Picture a methionine on a β-strand, with leucines for neighbors and an acidic residue waiting in a loop not far away. What should a binder bring to such a place? The protein is a META domain-containing protein from an unclassified Methylomonas, and the binder is a nanobody, a single antibody domain that reaches its target through three loops, CDR1, CDR2 and CDR3.

Target sequence: MFKNFRLPRRCLLVLPLLWISACAVVDGDASVGREAQADAAIKDRVWQLSRFDADAGDESFTVGASDRYTLTLLADGSYRVKADCNRMQGAYRLESERRIALSLGAATLAECGPDSHYAQYLRQLSEVRQFEVIDKTGQLKLITDKGRLIFDPAEHEAP
Starting binder sequence: QVQLQESGGGLVQPGGSLRLSCAASGRTDSLAIGGWFRQAPGKGREFVASINLLVGTTDYTDSVKGRFTISRDNAKNTMYLQMNNLKPEDTATYYCARSSGLRLSRPAEDYQHWGQGTQVTVSS

Backbone model:
């Protein structure tokens, strides 16, 4: 069901007697509501990368308490990435089943030094498939082909 | 105003090698994904290989793994397909393509810009 009131869903669902459906549905409403809440929770906030937890056979990494690696998903459909000494930006789309797709607008590719995680961070962002907000911690998880990027919310809001 | 130009096709014997080039011009800084496709007569366009021009990751269709290598030269705004150990079934028109996606993709519909094609013929 796909709606905001007790009876739902499509405007074409007509109760001919006394009540007119205003474009809502019954089943699936909870699923749509949860996706909308998850979508709203990730927007207009700076996310600071904490770690990449790799699947078996791949390499994990952890970043310290630092704003060197960030993601911001703006409500206008654009995103901003700080990847150590590099920046990336473009457009994103949120799709059903918590899928997320990023496209490139512009990026820099300077060498940030041997201790930087910029290359693996950008690589994992290029493979993102889905997102999840972890209710208990408020963390953002981006699910990639090789594992998961885990972000903490920053103390201040997006600029 | 993006233009893609393939070169390097030709006639080669089985077991031989060719290197295809795809030179890009115009505004390509937002086109992170490059791909090679091929089309034999009477068949649909088939994915061959793709590269993320930003981060360097690659993908190949199974029939070319170990024989073909996709690469890039960002200073020249050019990508390449090195084709080794060529077989008669590799005979096709080869097309390069670019996409604004950030994720590697196989479907041709995900690519917005295409070259005109270059012929590769593998024959005794």
């Amino acid at each position: 069901m796909f709606k905001n009131f007790r009876l739902p869903r499509r405007c074409l669902l007509v109760l001919p007697l006394l009540w007119i459906s205003a474009c809502a549905v019954v089943d699936g409403d909870a699923s749509v509501g949860r996706e909308a809440q998850a979508d709203a929770a990730i927007k207009d906030r700076v996310w600071q990368l904490s770690r990449f937890d790799a699947d078996a056979g791949d390499e994990s990494f952890t970043v310290g308490a630092s704003d060197r690696y960030t993601l911001t998903l703006l409500a206008d459909g654009s995103y901003r990435v700080k990847a150590d000494c590099n920046r990336m930006q473009g457009a994103y789309r949120l799709e059903s089943e918590r899928r997320i797709a990023l496209s490139l607008g512009a990026a820099t590719l300077a060498e940030c030094g041997p201790d930087s995680h910029y290359a693996q961070y950008l690589r994992q962002l290029s493979e993102v498939r889905q997102f999840e907000v972890i209710d208990k911690t408020g963390q953002l998880k981006l699910i990639t082909d090789k594992g998961r990027l885990i972000f903490d919310p920053a103390e201040h809001e997006a600029p | 105003q993006v233009q893609l130009q393939e070169s390097g096709g030709g006639l080669v014997q089985p077991g031989g090698s060719l290197r295809l080039s795809c030179a890009a011009s115009g505004r390509t800084d937002s086109l992170a994904i490059g791909g090679w496709f091929r089309q034999a007569p009477g068949k649909g366009r088939e994915f061959v290989a793709s590269i993320n021009l930003l981060v360097g990751t690659t993908d190949y269709t199974d029939s070319v793994k170990g024989r073909f290598t996709i690469s890039r030269d960002n200073a020249k705004n050019t990508m390449y397909l090195q084709m080794n150990n060529l077989k008669p079934e590799d005979t096709a028109t080869y097309y390069c393509a670019r996409s604004s996606g950030l994720r590697l993709s196989r479907p041709a519909e995900d690519y917005q810009h295409w070259g005109q094609g270059t012929q590769v013929t593998v024959s005794s």

Residues are numbered sequentially along each chain as shown, not by an antibody scheme. Everything here is computed, not measured: a structure prediction model supplies the poses, and its score for the interface, not a laboratory assay, settles each outcome. Whether any of these designs really binds is unknown.

The methionine is the target's M88. In the starting model the binder's L102, in CDR3, rests against it and against the target's L102 and S126. Mind the shared number: each chain has an L102, and their backbones hydrogen-bond to each other. Next door, the binder's R103 forms a salt bridge with the target's D145 and hydrogen-bonds to the backbone of E127. CDR1 and CDR2 cover the target's strand around L104 and G105, and the residues L109, L122 and R123. Now let us change things, one step at a time, always comparing with the running best.

Problem: With respect to the target, is the L102->F variant predicted to be an improvement on the running best, which is still the starting design?

Solution: No, a large step backward is predicted. The new F102 still packs against M88, the target's L102 and S126, and adds S103 and L104. But the backbone bond between F102 and the target's L102 is gone, as are S100's backbone bond to L104 and the CDR1 contacts of S30 and A32. Perhaps the bulkier ring shifts the loop here, at the expense of its surroundings. The starting design stays.

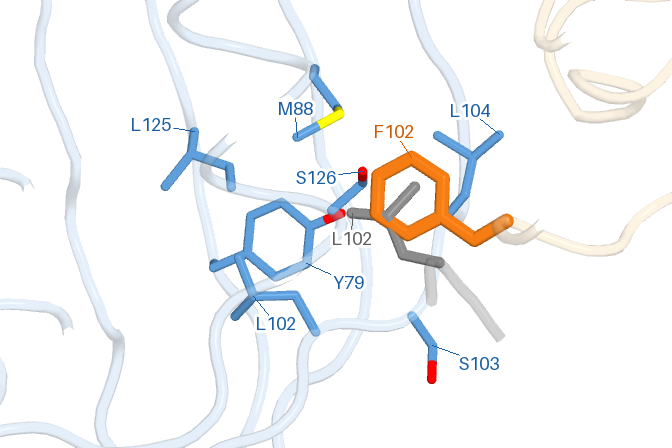
The mutation L102->F in close-up, old side chain gray and new one orange, with target residues including M88, L102, L104 and S126 in blue. Dashes in these pictures mark polar contacts in a single prediction; a bond that most other predictions lack is treated as absent in the text.

Problem: Explain what L102->F + R103->K does to the binding of the binder.

Solution: It is predicted to impair binding badly. F102 again loses its backbone bond, and the CDR1 contacts vanish again. K103 keeps only a light touch on S126 and D145, where R103 had a salt bridge to D145 and a hydrogen bond to E127's backbone. Since L102->F alone also fell far short, the share owed to lysine cannot be read from this pair. The running best is unchanged.

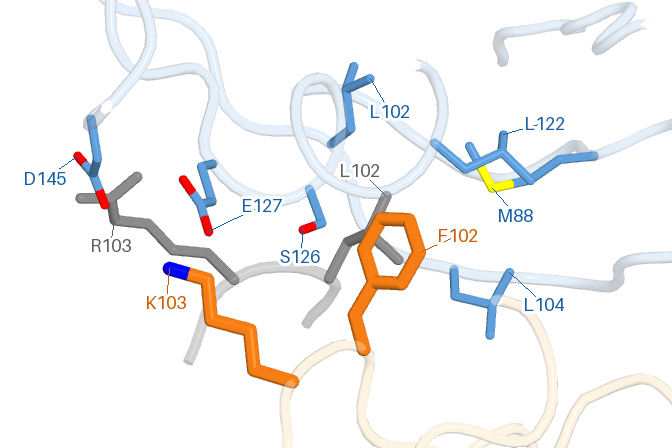
The mutations L102->F + R103->K in close-up, with target residues including M88, L102, E127 and D145.

Problem: Is binding to the target worse or better with G101->L?

Solution: Better, according to the model. Residue 101 sits in CDR3 just before the binder's L102, and both glycine and leucine graze only the target's L102 and S103. The listed contacts therefore do not explain the gain; a larger, greasier side chain beside a leucine is a plausible reason, no more. G101->L is carried forward.

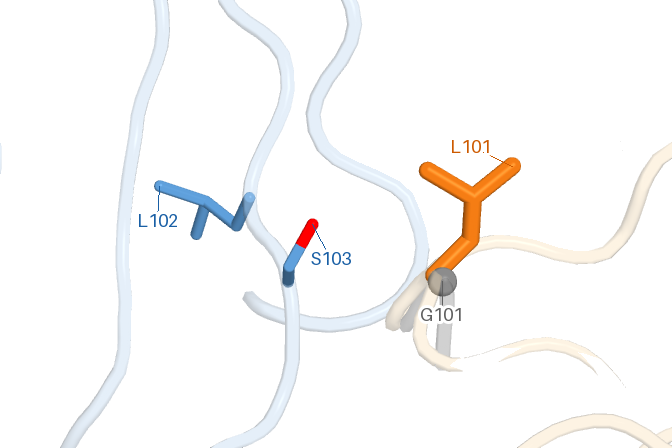
The mutation G101->L in close-up, with target residues L102 and S103.

Problem: With L101 now in the running best, would L101->S be predicted to improve on it?

Solution: No, it is a predicted step backward. Serine keeps the light touch on the target's L102 but loses the one on S103. Serine is small and polar, so the loss fits the idea that this position likes greasy bulk, though such faint contacts make thin evidence. L101 stays.

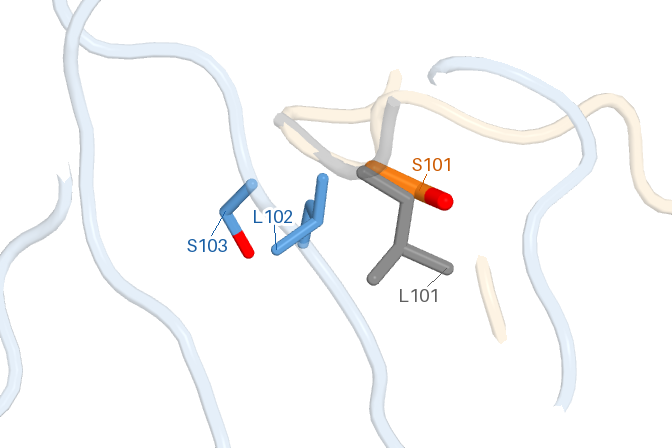
The mutation L101->S in close-up, with target residues L102 and S103.

Problem: Explain what L102->Y, in the binder's CDR3, does to binding.

Solution: It is predicted to impair binding severely. The leucine had M88, the target's L102 and S126 to lean on; for the tyrosine, the model finds no placement it trusts, so there are no new contacts to interpret. Tyrosine's polar hydroxyl may be unwelcome in so greasy a spot. The leucine remains.

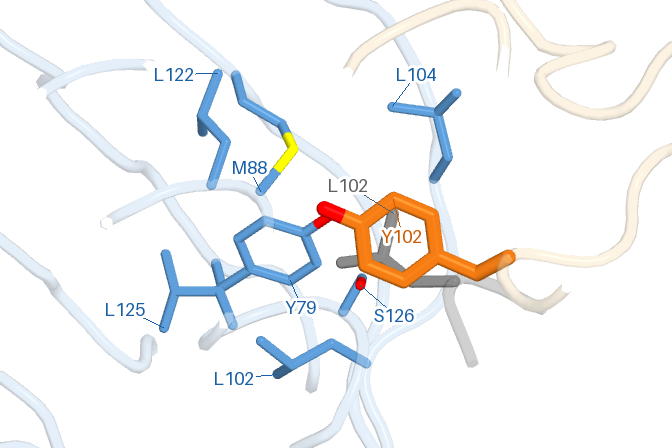
The mutation L102->Y in close-up, with target residues including M88, L102, L125 and S126.

Problem: Is binding worse or better with L102->F, now that L101 stands beside it?

Solution: Better, the model predicts. F102 packs against M88, the target's L102 and S126, reaches L125 on the helix as well, and this time keeps its backbone bond to the target's L102. A broad, nonpolar ring probably suits this greasy patch when the rest of the loop holds its place. The same mutation was far worse with G101, so its value depends on its setting. The running best now carries L101 and F102.

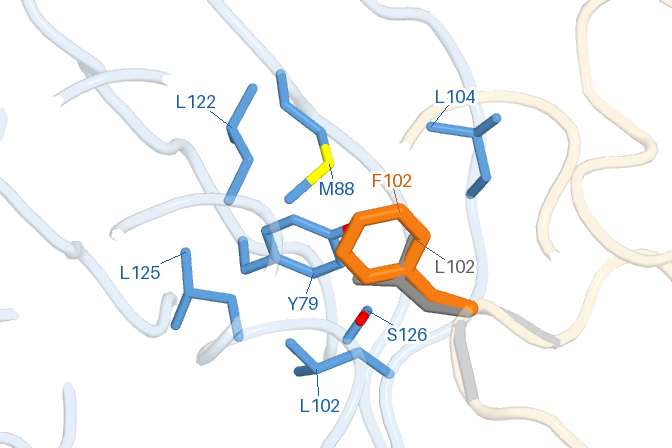
The mutation L102->F in close-up, made beside L101, with target residues including M88, L102, L125 and S126.

Problem: With respect to the target, is the D29->E variant predicted to be an improvement on the running best?

Solution: No, roughly equal. D29 lies in CDR1 and only brushes the target's L104 and G105; E29 does the same. The charge is unchanged and the side chain slightly longer, so little difference is to be expected. D29 is kept.

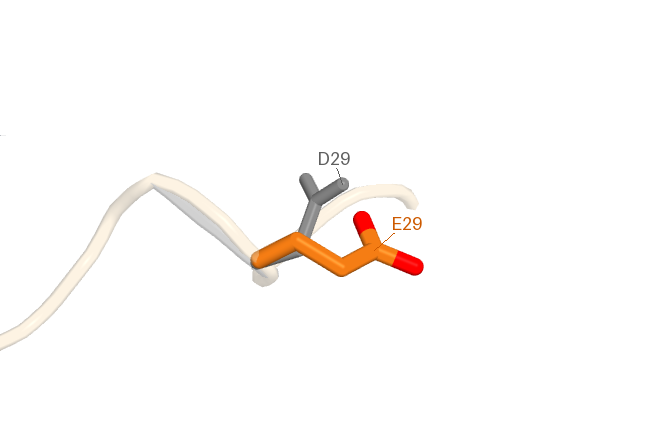
The mutation D29->E in close-up, where no target residue is close enough to be drawn.

Problem: Explain what F102->M does to the binding of the binder.

Solution: It is predicted to impair binding by a wide margin. M102 keeps the backbone bond and still packs against M88, the target's L102 and S126, but it trades L125 for S103 and L104. R103 even gains packing against E127. Contacts this full do not account for so large a drop; the lost aromatic ring is the likeliest suspect. F102 stays.

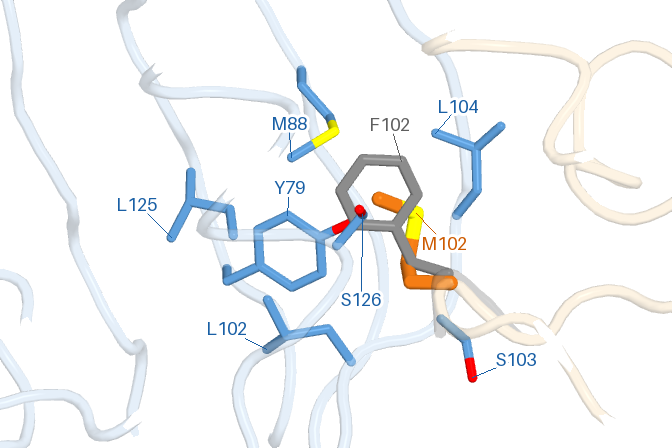
The mutation F102->M in close-up, with target residues including M88, L102, L104 and L125.

Problem: Is binding worse or better with F102->I?

Solution: Much worse, by the model's reckoning. I102 ends up with the same neighbors as methionine did: M88, the target's L102, S103, L104 and S126, but not L125. The backbone bond survives. Isoleucine is greasy but has no ring, so greasiness alone seems not to be enough. The running best is unchanged.

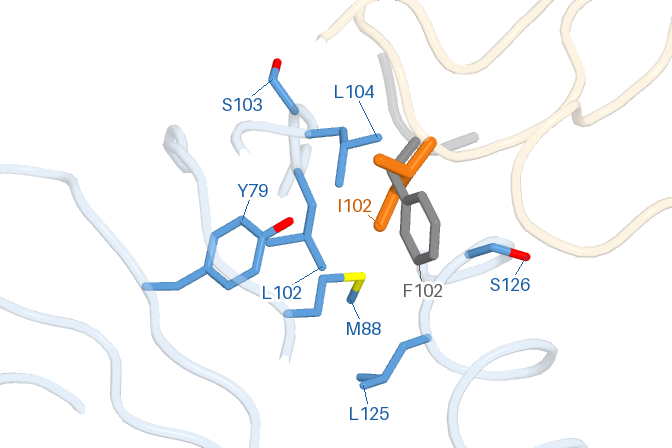
The mutation F102->I in close-up, with target residues including M88, L102, L104 and L125.

Problem: Would D29->Y + L54->R be predicted to improve on the running best?

Solution: No, a large step backward is predicted. Y29, in CDR1, touches L104 and G105 as lightly as the aspartate did. In CDR2, L54 had packed against A107 and L109; R54 packs against L104 instead. A charged side chain is probably a poor match for these nonpolar neighbors, but the two mutations came together, so neither can be blamed with certainty. Both are dropped.

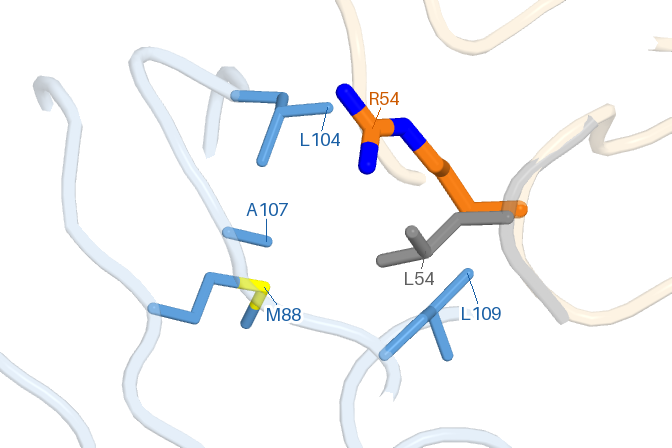
The mutation L54->R in close-up, from the pair with D29->Y, with target residues M88, L104, A107 and L109.

Problem: Explain what L101->I + F102->T does to binding.

Solution: It is predicted to impair binding severely. Neither new side chain gets a position the model is sure of, so the packing of F102 against M88, the target's L102, L125 and S126 has no dependable replacement. Threonine is small and partly polar, a likely handicap here, but the pair does not separate its effect from that of I101. L101 and F102 stay.

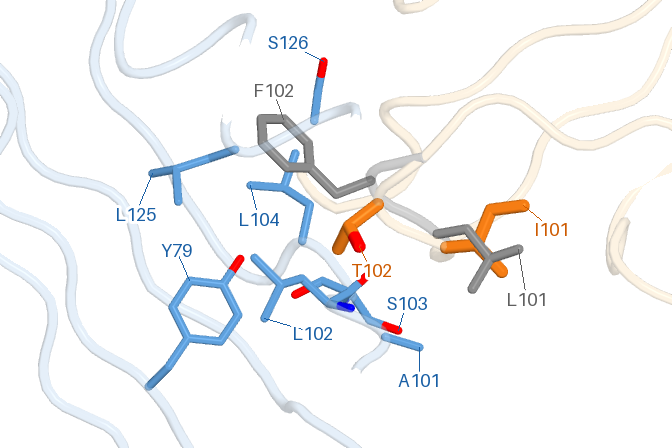
The mutations L101->I + F102->T in close-up, the variant laid onto the earlier design's pose, with target residues including L102, S103 and L125.

Problem: Is binding worse or better with S100->G, also in CDR3?

Solution: Neither; it is predicted to be about the same. S100 meets the target through a backbone-to-backbone hydrogen bond with L104, and G100 makes the same bond. Because the backbone does the work, losing the small side chain probably costs little. S100 is kept.

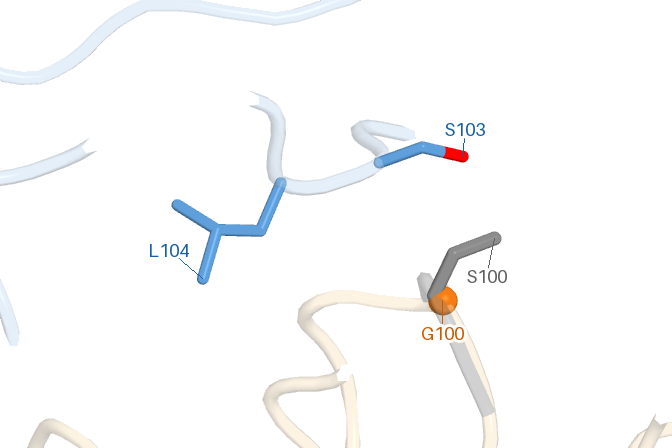
The mutation S100->G in close-up, with target residues S103 and L104.

Problem: With respect to the target, is F102->M + D110->E predicted to be an improvement on the running best?

Solution: No, a step backward. M102 once more gives up L125 for S103 and L104 while keeping its backbone bond. Residue 110, further along CDR3, has no steady contact with the target as either aspartate or glutamate. Methionine's lack of a ring again fits the loss, though the pair cannot rule out a part for E110. The running best holds.

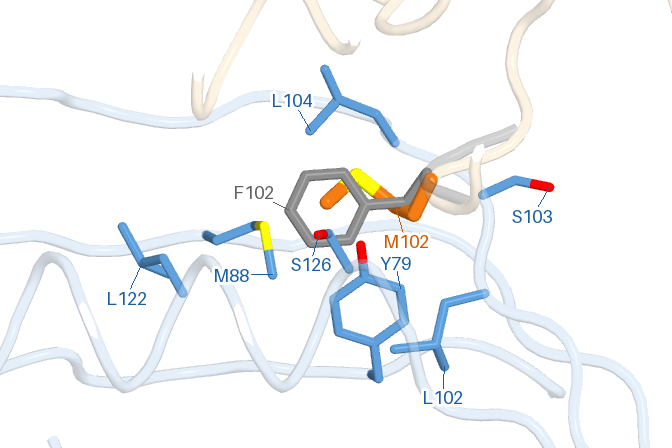
The mutation F102->M in close-up, from the pair with D110->E, with target residues including M88, L102, L104 and S126.

Problem: Explain what L54->I + S99->G does to the binding of the binder.

Solution: It is predicted to enhance binding. In CDR2, I54 still packs against L109 and exchanges A107 for L104, staying greasy among greasy neighbors. Residue 99, in CDR3, has no steady contact with the target before or after. The contacts do not show which mutation helps, so the credit belongs to the pair. Both are carried forward.

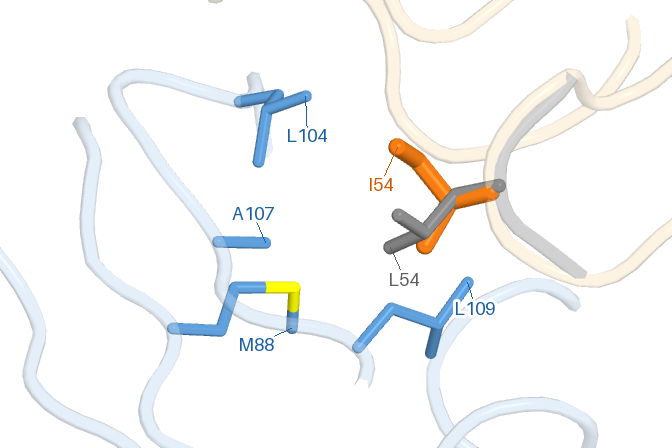
The mutation L54->I in close-up, from the pair with S99->G, with target residues M88, L104, A107 and L109.

Problem: Is binding worse or better with F102->M, tried now beside I54 and G99?

Solution: Worse, the model predicts. M102 keeps M88, the target's L102, S126 and the backbone bond, gains L104, and loses L125. The changed surroundings do not rescue it, which again suggests that the flat aromatic ring matters. F102 stays.

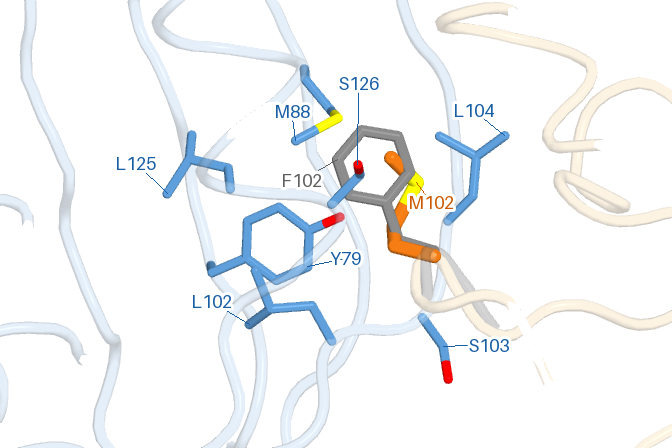
The mutation F102->M in close-up, made beside I54 and G99, with target residues including M88, L102, L104 and L125.

Problem: Would R103->K + L104->M, both in CDR3, be predicted to improve on the running best?

Solution: No, a step backward. K103 keeps the salt bridge with D145 and packs against S126 and E127, but the hydrogen bond to E127's backbone and the packing against R129 are gone. The binder's residue 104 brushes S126 as either leucine or methionine. Lysine has the right charge but fewer ways to hydrogen-bond than arginine, a likely reason, though the pair leaves it unproven. Neither mutation is kept.

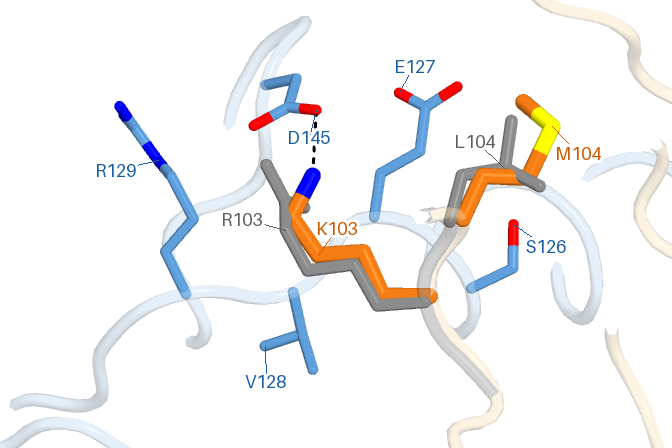
The mutations R103->K + L104->M in close-up, with target residues including S126, E127, R129 and D145.

The overall best is therefore the design carrying L54->I, S99->G, G101->L and L102->F, and it is predicted to be far better than the start.

Final binder sequence: QVQLQESGGGLVQPGGSLRLSCAASGRTDSLAIGGWFRQAPGKGREFVASINLIVGTTDYTDSVKGRFTISRDNAKNTMYLQMNNLKPEDTATYYCARGSLFRLSRPAEDYQHWGQGTQVTVSS

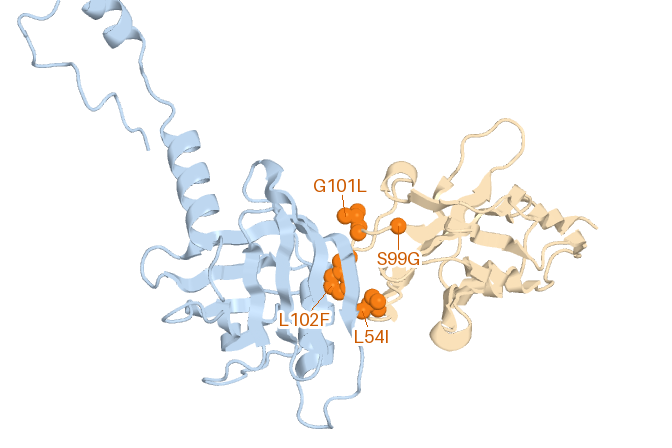
The whole final complex, target pale blue and binder pale orange, with the side chains that differ from the start as orange spheres.

What does this target want from a binder? Position 102 carries the heart of the interface, and the predictions favor a nonpolar aromatic there, phenylalanine, against M88, L102, L125 and S126 of the target. They disfavor methionine, isoleucine and tyrosine, and probably threonine, which was tried only in a pair. Phenylalanine itself did well only with leucine at 101, where glycine and serine both ranked lower. At 103, the predictions favor a positive charge for D145, and arginine looks preferable to lysine, though lysine never appeared alone. At 54, a greasy side chain suits L104 and L109; arginine looks like one to avoid, with the same caution about pairs. At 100, the backbone bond to L104 matters more than the side chain, and at 29 aspartate and glutamate serve equally. S30, A32, V55 and T57 also touch the target, but no mutation tested them, so the sensible course is to leave them alone until one does.